Scientist: A glutamate on one of the target's helices meets the backbone at the start of the binder's first helix. The target is acetolactate synthase from Rhodanobacteraceae, possibly just one domain, and the minibinder has 68 residues.

Target: MMFQLRIDLDDTSGALVLALATVERRGYAISAVQAYRPDPAAPMRVLVGVDSARPIEPLLRHLRNLCPCIEAELDAQIGADPGDAGLHGRDRGDTGA

Starting binder: PLLFVIIAQYALAALEGERIEGFEVPPGRINSKELSFTLSDPRGTVTLVFEKDEEKDRYRLVRFERRQ

Here is the predicted structure of the unmutated complex.
Amino acid sequence: MMFQLRIDLDDTSGALVLALATVERRGYAISAVQAYRPDPAAPMRVLVGVDSARPIEPLLRHLRNLCPCIEAELDAQIGADPGDAGLHGRDRGDTGA
Amino acid sequence: PLLFVIIAQYALAALEGERIEGFEVPPGRINSKELSFTLSDPRGTVTLVFEKDEEKDRYRLVRFERRQ
């Protein structure tokens, strides 16, 4: 099962390496990384493609606990229902409407 | 092993203007046919792409680009 994670990191030296080490140390296989900082004052945004049979939520929790981590979310899931990714309905759609 | 940790370290060095020569991806537990890494910031972009060598069970760097 393939997942795409979105991780926003403070622009500190080693933050990118720390995040990728966390993913790999926990046994998730990485196949693709895109890391970008749109301007000098912005956080770095990292898209990580992982292949795992294990649930992704424990990994997201560990990533969110990293000191430089501003946010970590599941961005996409291959072979699942992509319409229920949750960004649109996470805070507001949970009301049952 | 921490393959993308090593790849990221090389990409960061390349973004600072260091030359990357003889770069090999260490052996690891990866099933993908292709690995890719792109790092972009306002100073430039570094792209690394690796393909699996089925005979040697390792990845070879097949694309290295650095732009400003």

Colleague: That glutamate is target E24. The binder also pairs a strand, through backbone hydrogen bonds, with the target strand from S31 to R37. Every structure and outcome here is computed, and none is measured.

Scientist: Do the binder changes A8I, S32A, L35I and F37Y reduce binding?

Colleague: Yes, predicted binding falls sharply. I8 reaches target L16, A32 settles against target S31 as I35 draws away, and Y37 stays on target V33. Binder L3 and F4 lose their backbone bonds to target E24, perhaps because the bulkier I8 shifts the helix.

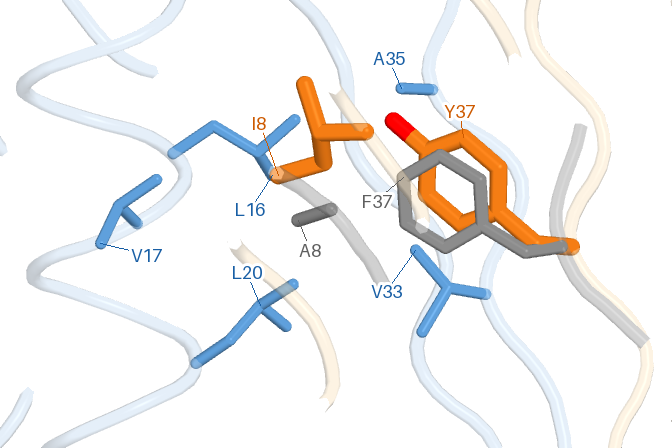
F37Y and A8I near target L16, V17, L20 and V33, with old side chains gray, new ones orange and target residues blue. These views use one predicted model apiece and draw its polar contacts as dashes; the text counts only contacts that most of the models share.

Scientist: What do Q9F, L12I, S32P and L35E do to affinity?

Colleague: They greatly reduce predicted affinity, leaving no reliable binding arrangement. In the parent, the best design so far, positions 9 and 12 only graze target V17, while 32 and 35 lie by target S31. Proline may constrain the loop, but the cause is unresolved.

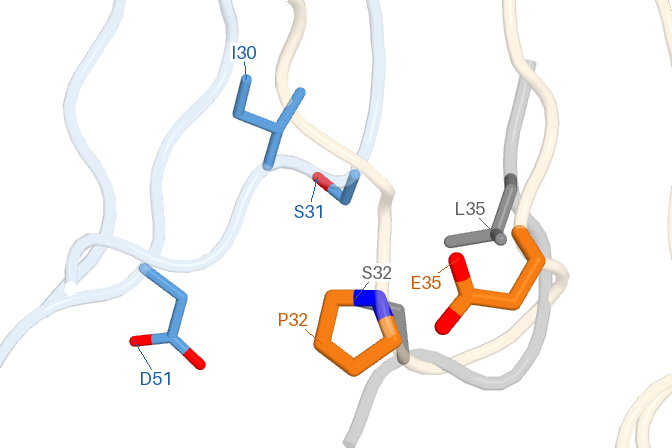
L35E and S32P, overlaid on the parent's pose, near target I30, S31 and D51.

Scientist: Should L3Y, E34F, L35K and S40R go into affinity maturation?

Colleague: No, they seem to undermine predicted binding badly. K35 trades leucine's packing on target S31 for a hydrogen bond to the target I30 backbone. The other three keep their contacts, so little visible accounts for so large a drop.

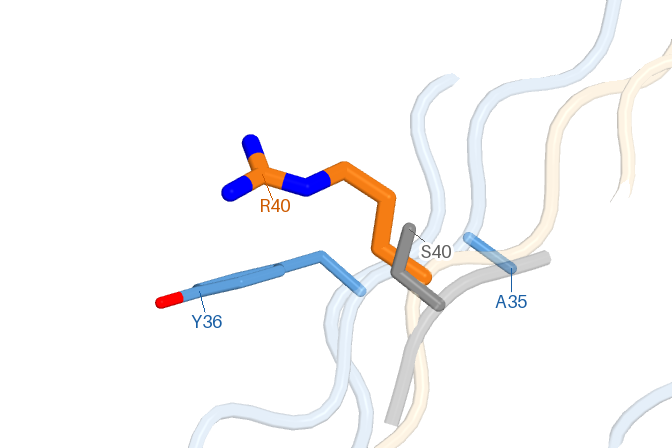
S40R beside target A35 and Y36.

Scientist: Quick question: do L3Y, S36T, T38K and P42T make it bind better?

Colleague: No, it is predicted to bind far worse, and cannot be placed with confidence. In the parent, S36 and T38 pair with the target strand and P42 rests on target D39 and P40. Disturbing several supports together may be too much.

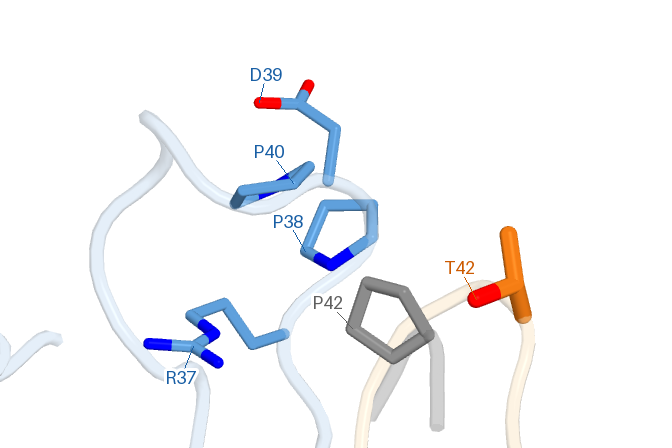
P42T, overlaid on the parent's pose, near target R37, P38, D39 and P40.

Scientist: Do L3S, V5F, E34R and S36H reduce binding?

Colleague: Yes, in the prediction. S3 keeps the backbone bond to target E24 and R34 stays peripheral. F5 loses valine's contact with target L20, and H36 loses the backbone bond to target S31. Phenylalanine may be too large to sit between the helices.

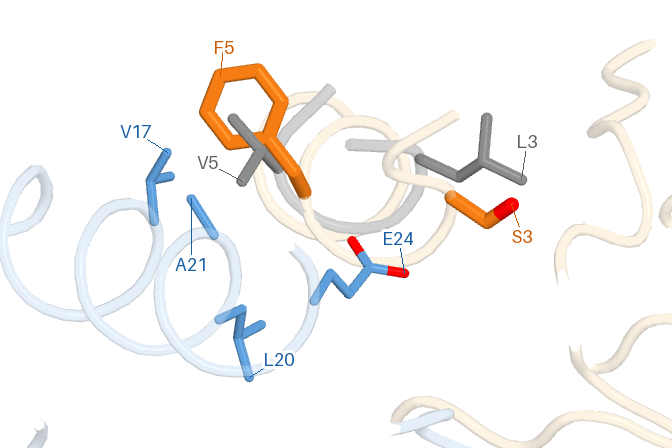
V5F and L3S facing target V17, L20, A21 and E24.

Scientist: What do S32D, L39I, S40H and D41N do to affinity?

Colleague: Predicted affinity drops steeply, and no dependable complex emerges. The parent's L39 and S40 lie along target A35 to R37, and D41 forms a salt bridge with R37. Asparagine removes that charge, one possible cause among several.

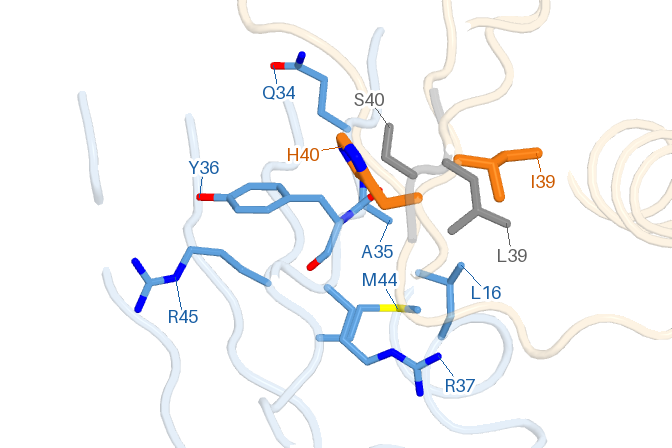
S40H and L39I, overlaid on the parent's pose, near target A35, Y36 and R37.

Scientist: Should E21R, R29D, S36T and P42E go forward?

Colleague: No, predicted binding is much weaker, with the binder's position uncertain. Binder E21 and R29 have little or no target contact in the parent. P42E would put an acid near target D39, which could repel it.

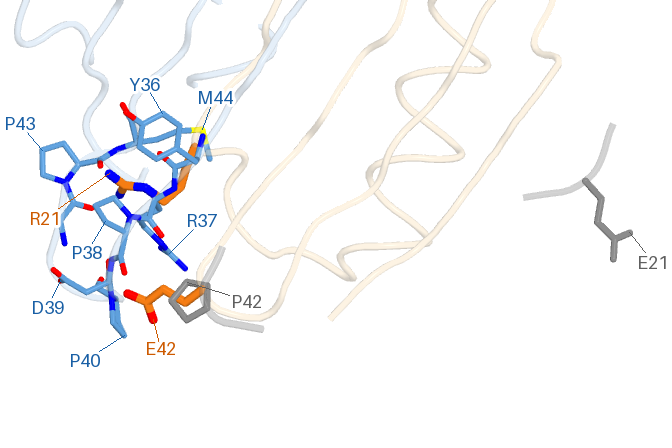
P42E and E21R, overlaid on the parent's pose, with target Y36 through P40.

Scientist: Do L2M, L3F, L35R and D41Q make it bind better?

Colleague: No, far worse by prediction. M2 extends from target E24 to A21 and R25, and F3 keeps its backbone bond. R35 swaps packing for a bond to the target I30 backbone, and Q41 reduces the salt bridge with target R37 to a hydrogen bond. Those exchanges may outweigh the extra packing.

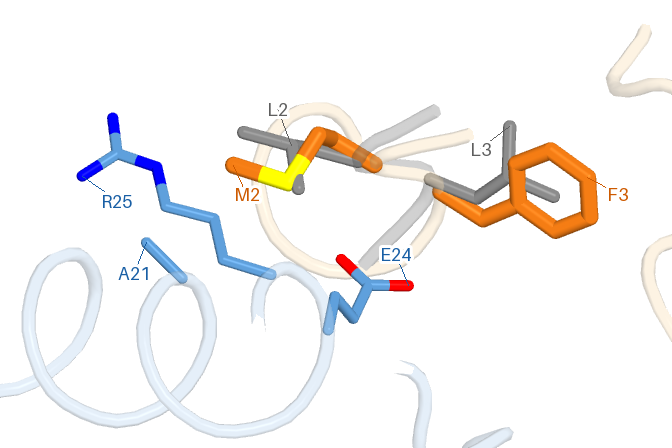
L2M and L3F beside target A21, E24 and R25.

Scientist: Do D41Q and P42I reduce binding?

Colleague: Yes, the predicted loss is large. Q41 only brushes target R37, and I42 gives up proline's contacts with target D39 and P40. This end of the strand appears to lose its hold, and distant binder V5 also loses its bond to target E24.

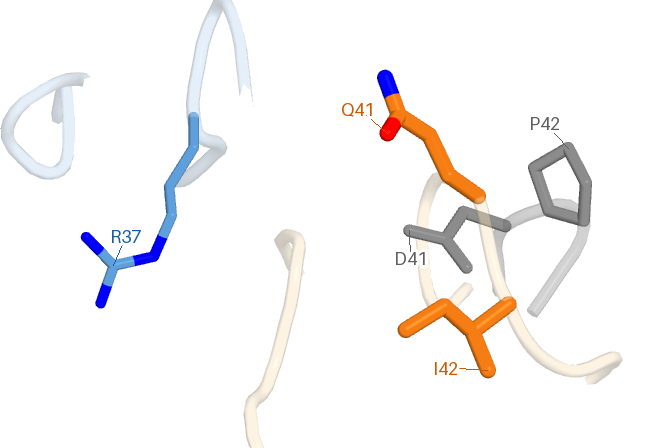
P42I and D41Q near target R37, with the parent overlaid on the new pose.

Scientist: What do I30N and S32N do to affinity?

Colleague: They raise predicted affinity, so this candidate becomes the parent. Both loop positions previously just skimmed the target. Now binder N30 hydrogen-bonds to the target I30 backbone, and N32 packs against target S31. Small amides plausibly suit this exposed strand edge, though either could supply the gain.

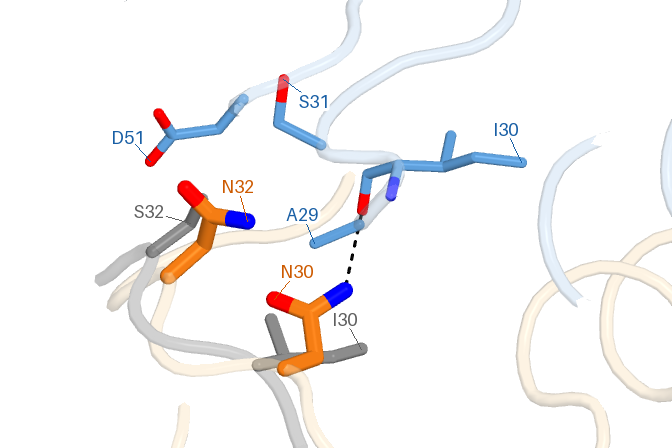
S32N and I30N near target A29, I30, S31 and D51.

Scientist: Should F4Q and N32D join them?

Colleague: No, they seem to weaken predicted binding. Binder F4 covers target I30, S31, A32 and V33, whereas Q4 reaches only I30 and V33. D32 still touches target S31 but sits near target D51, so lost packing and charge repulsion could both contribute.

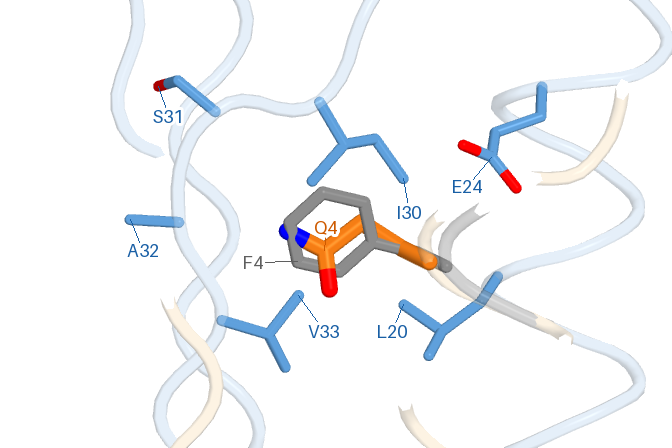
F4Q among target L20, E24 and I30 through V33.

Scientist: Do L3A and F4W make it bind better?

Colleague: No, modelled binding is worse. A3 keeps its backbone bond. W4 adds packing on target L20 and E24 and a bond to the target I30 backbone, but binder N32 leaves target S31. The larger ring may crowd that loop, or the lost leucine may matter.

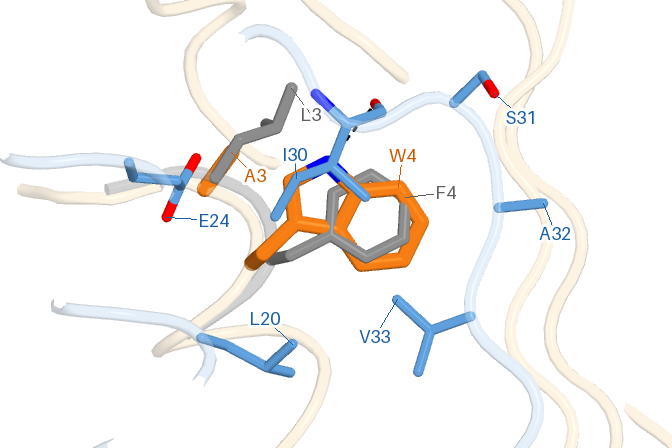
F4W and L3A near target L20, E24 and I30 through V33.

Scientist: Do F4Y and T38V reduce binding?

Colleague: No, predicted binding holds, and the parent stays. Y4 preserves phenylalanine's packing and adds a bond to the target S31 backbone. V38 keeps the strand pairing and touches target Q34. Both resemble the old residues in shape, which may explain the tolerance.

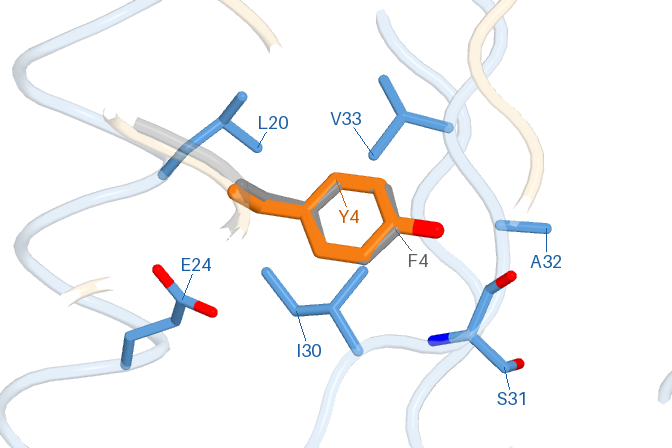
F4Y against target L20, E24 and I30 through V33.

Scientist: What do F4M and A8E do to affinity?

Colleague: They cut predicted affinity severely. M4 touches target L20 and I30 but abandons S31 through V33, and binder positions 3 and 4 lose their bonds to target E24. E8 brings a charge against hydrophobic target L16, where alanine only grazed V17 and L20. Either could unseat the helix.

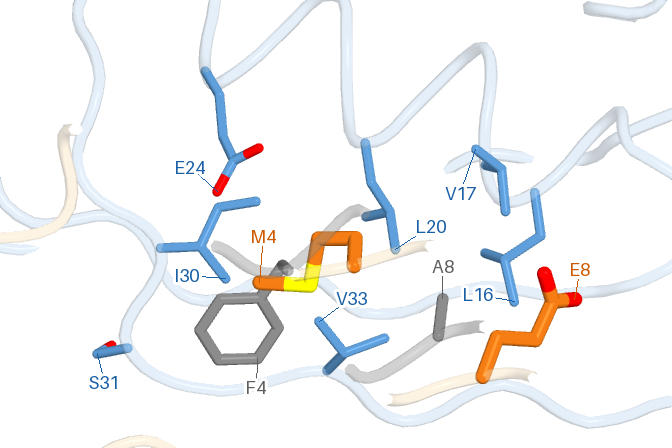
F4M and A8E near target L16, L20, E24, I30 and V33.

Scientist: Should A8S and Q9H go into maturation?

Colleague: They are optional, since predicted binding seems unaffected, and the parent is kept. S8 skims target V17 and L20 as alanine does, while H9 sits closer to V17 than glutamine. Serine is probably small enough to leave the helix undisturbed.

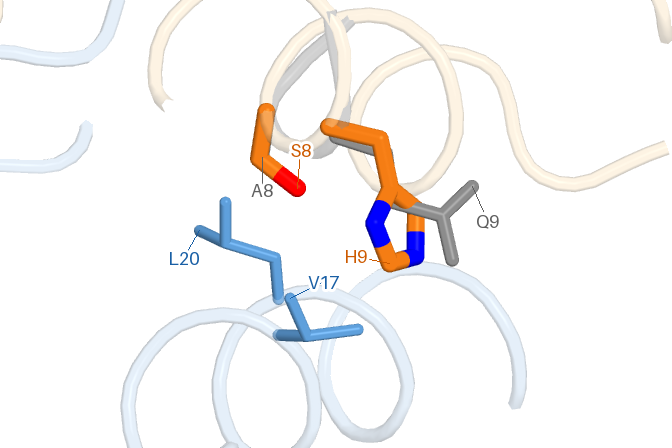
A8S and Q9H beside target V17 and L20.

Scientist: Do L2P, V5A, F23L and S36H make it bind better?

Colleague: Yes, predicted binding goes up, making this the new parent. P2 adds target A21 to its E24 contact. A5 gives up target V17 but keeps A21, while binder F4, A8 and Q9 gain packing on target L20, L16 and V17 respectively. The smaller alanine may let the helix settle closer. H36 keeps both backbone bonds and L23 is off the interface, but no change is tested alone.

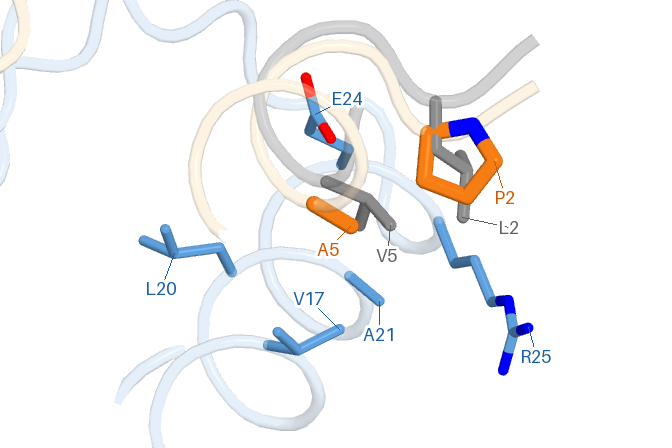
V5A and L2P facing target V17, L20, A21, E24 and R25.

Scientist: Do Y10A and T38S reduce binding?

Colleague: No, it holds in the prediction, and the parent remains. Position 10 has no lasting target contact either way. S38 keeps threonine's backbone bonds to target V33 and A35, which may matter more than the packing lost on target L20 and Y36.

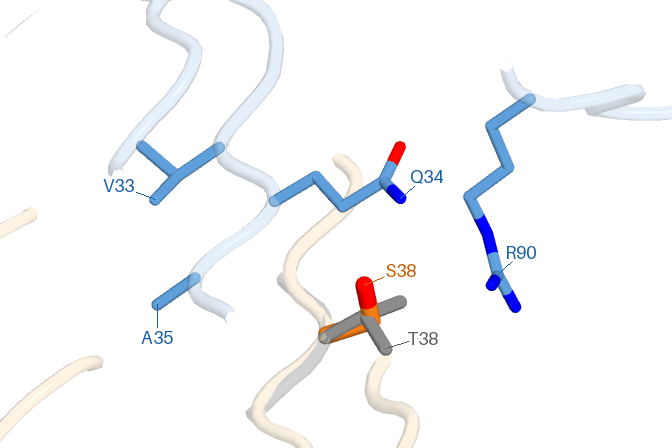
T38S near target V33, Q34 and A35, with the parent overlaid on the new pose.

Scientist: What do Q9I, N30Y, H36K and P42Y do to affinity?

Colleague: They lower predicted affinity. I9 stays on target V17, Y30 adds contacts with target E24 and A29, and Y42 gains a backbone bond to target R37. However, K36 loses both strand-pairing bonds, and binder F4 and N32 come off target S31. The gains apparently cannot offset a loosened strand.

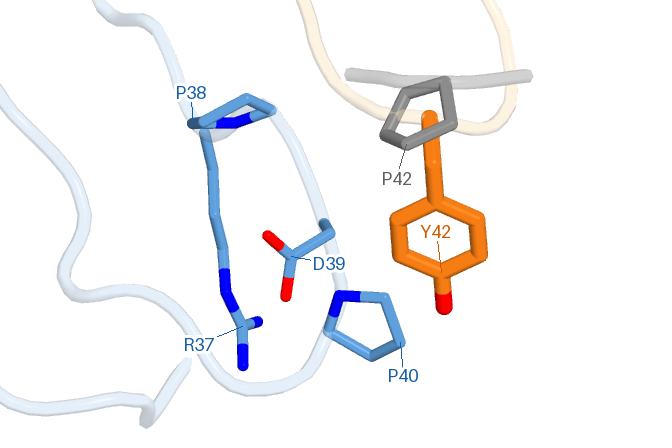
P42Y beside target R37, P38, D39 and P40.

Scientist: Which design is best overall?

Colleague: The one carrying I30N and S32N plus L2P, V5A, F23L and S36H. It is predicted to bind far better than the start, with a confidently modelled interface.

Final binder: PPLFAIIAQYALAALEGERIEGLEVPPGRNNNKELHFTLSDPRGTVTLVFEKDEEKDRYRLVRFERRQ

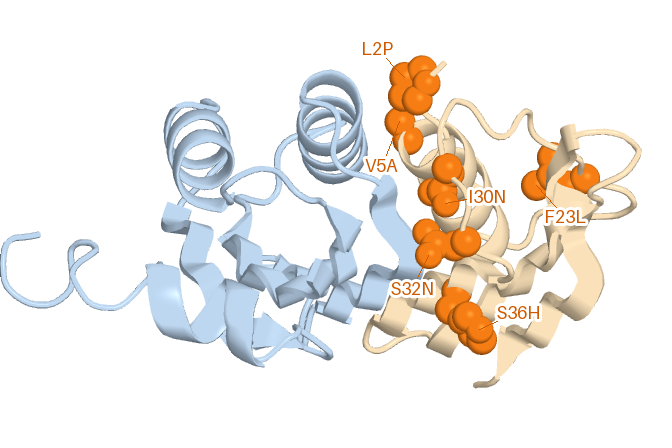
The whole final complex, with the target pale blue, the binder pale orange and side chains that differ from the start as orange spheres.

Scientist: So what does this target want from a binder?

Colleague: The predictions favor a helix whose backbone at positions 3 to 5 bonds to target E24, and a strand whose positions 36, 38 and 40 pair with target S31 through R37. Between them, binder position 4 suits phenylalanine or tyrosine, covering target I30 through V33, with F37 and L39 adding hydrophobic packing. Binder position 38 accepts threonine, valine or serine.

They also favor proline at binder position 2, small side chains at 5 and 8, and asparagines at 30 and 32. Binder L35, D41 and P42 are best retained, since every candidate replacing one fares worse, although L35 packing and the D41 salt bridge are not steady contacts in the final model. Avoid bulk at 5 and 8, acids facing target L16, D39 or D51, and extra contacts that cost backbone pairing. Because the changes come in groups, these preferences are inferences.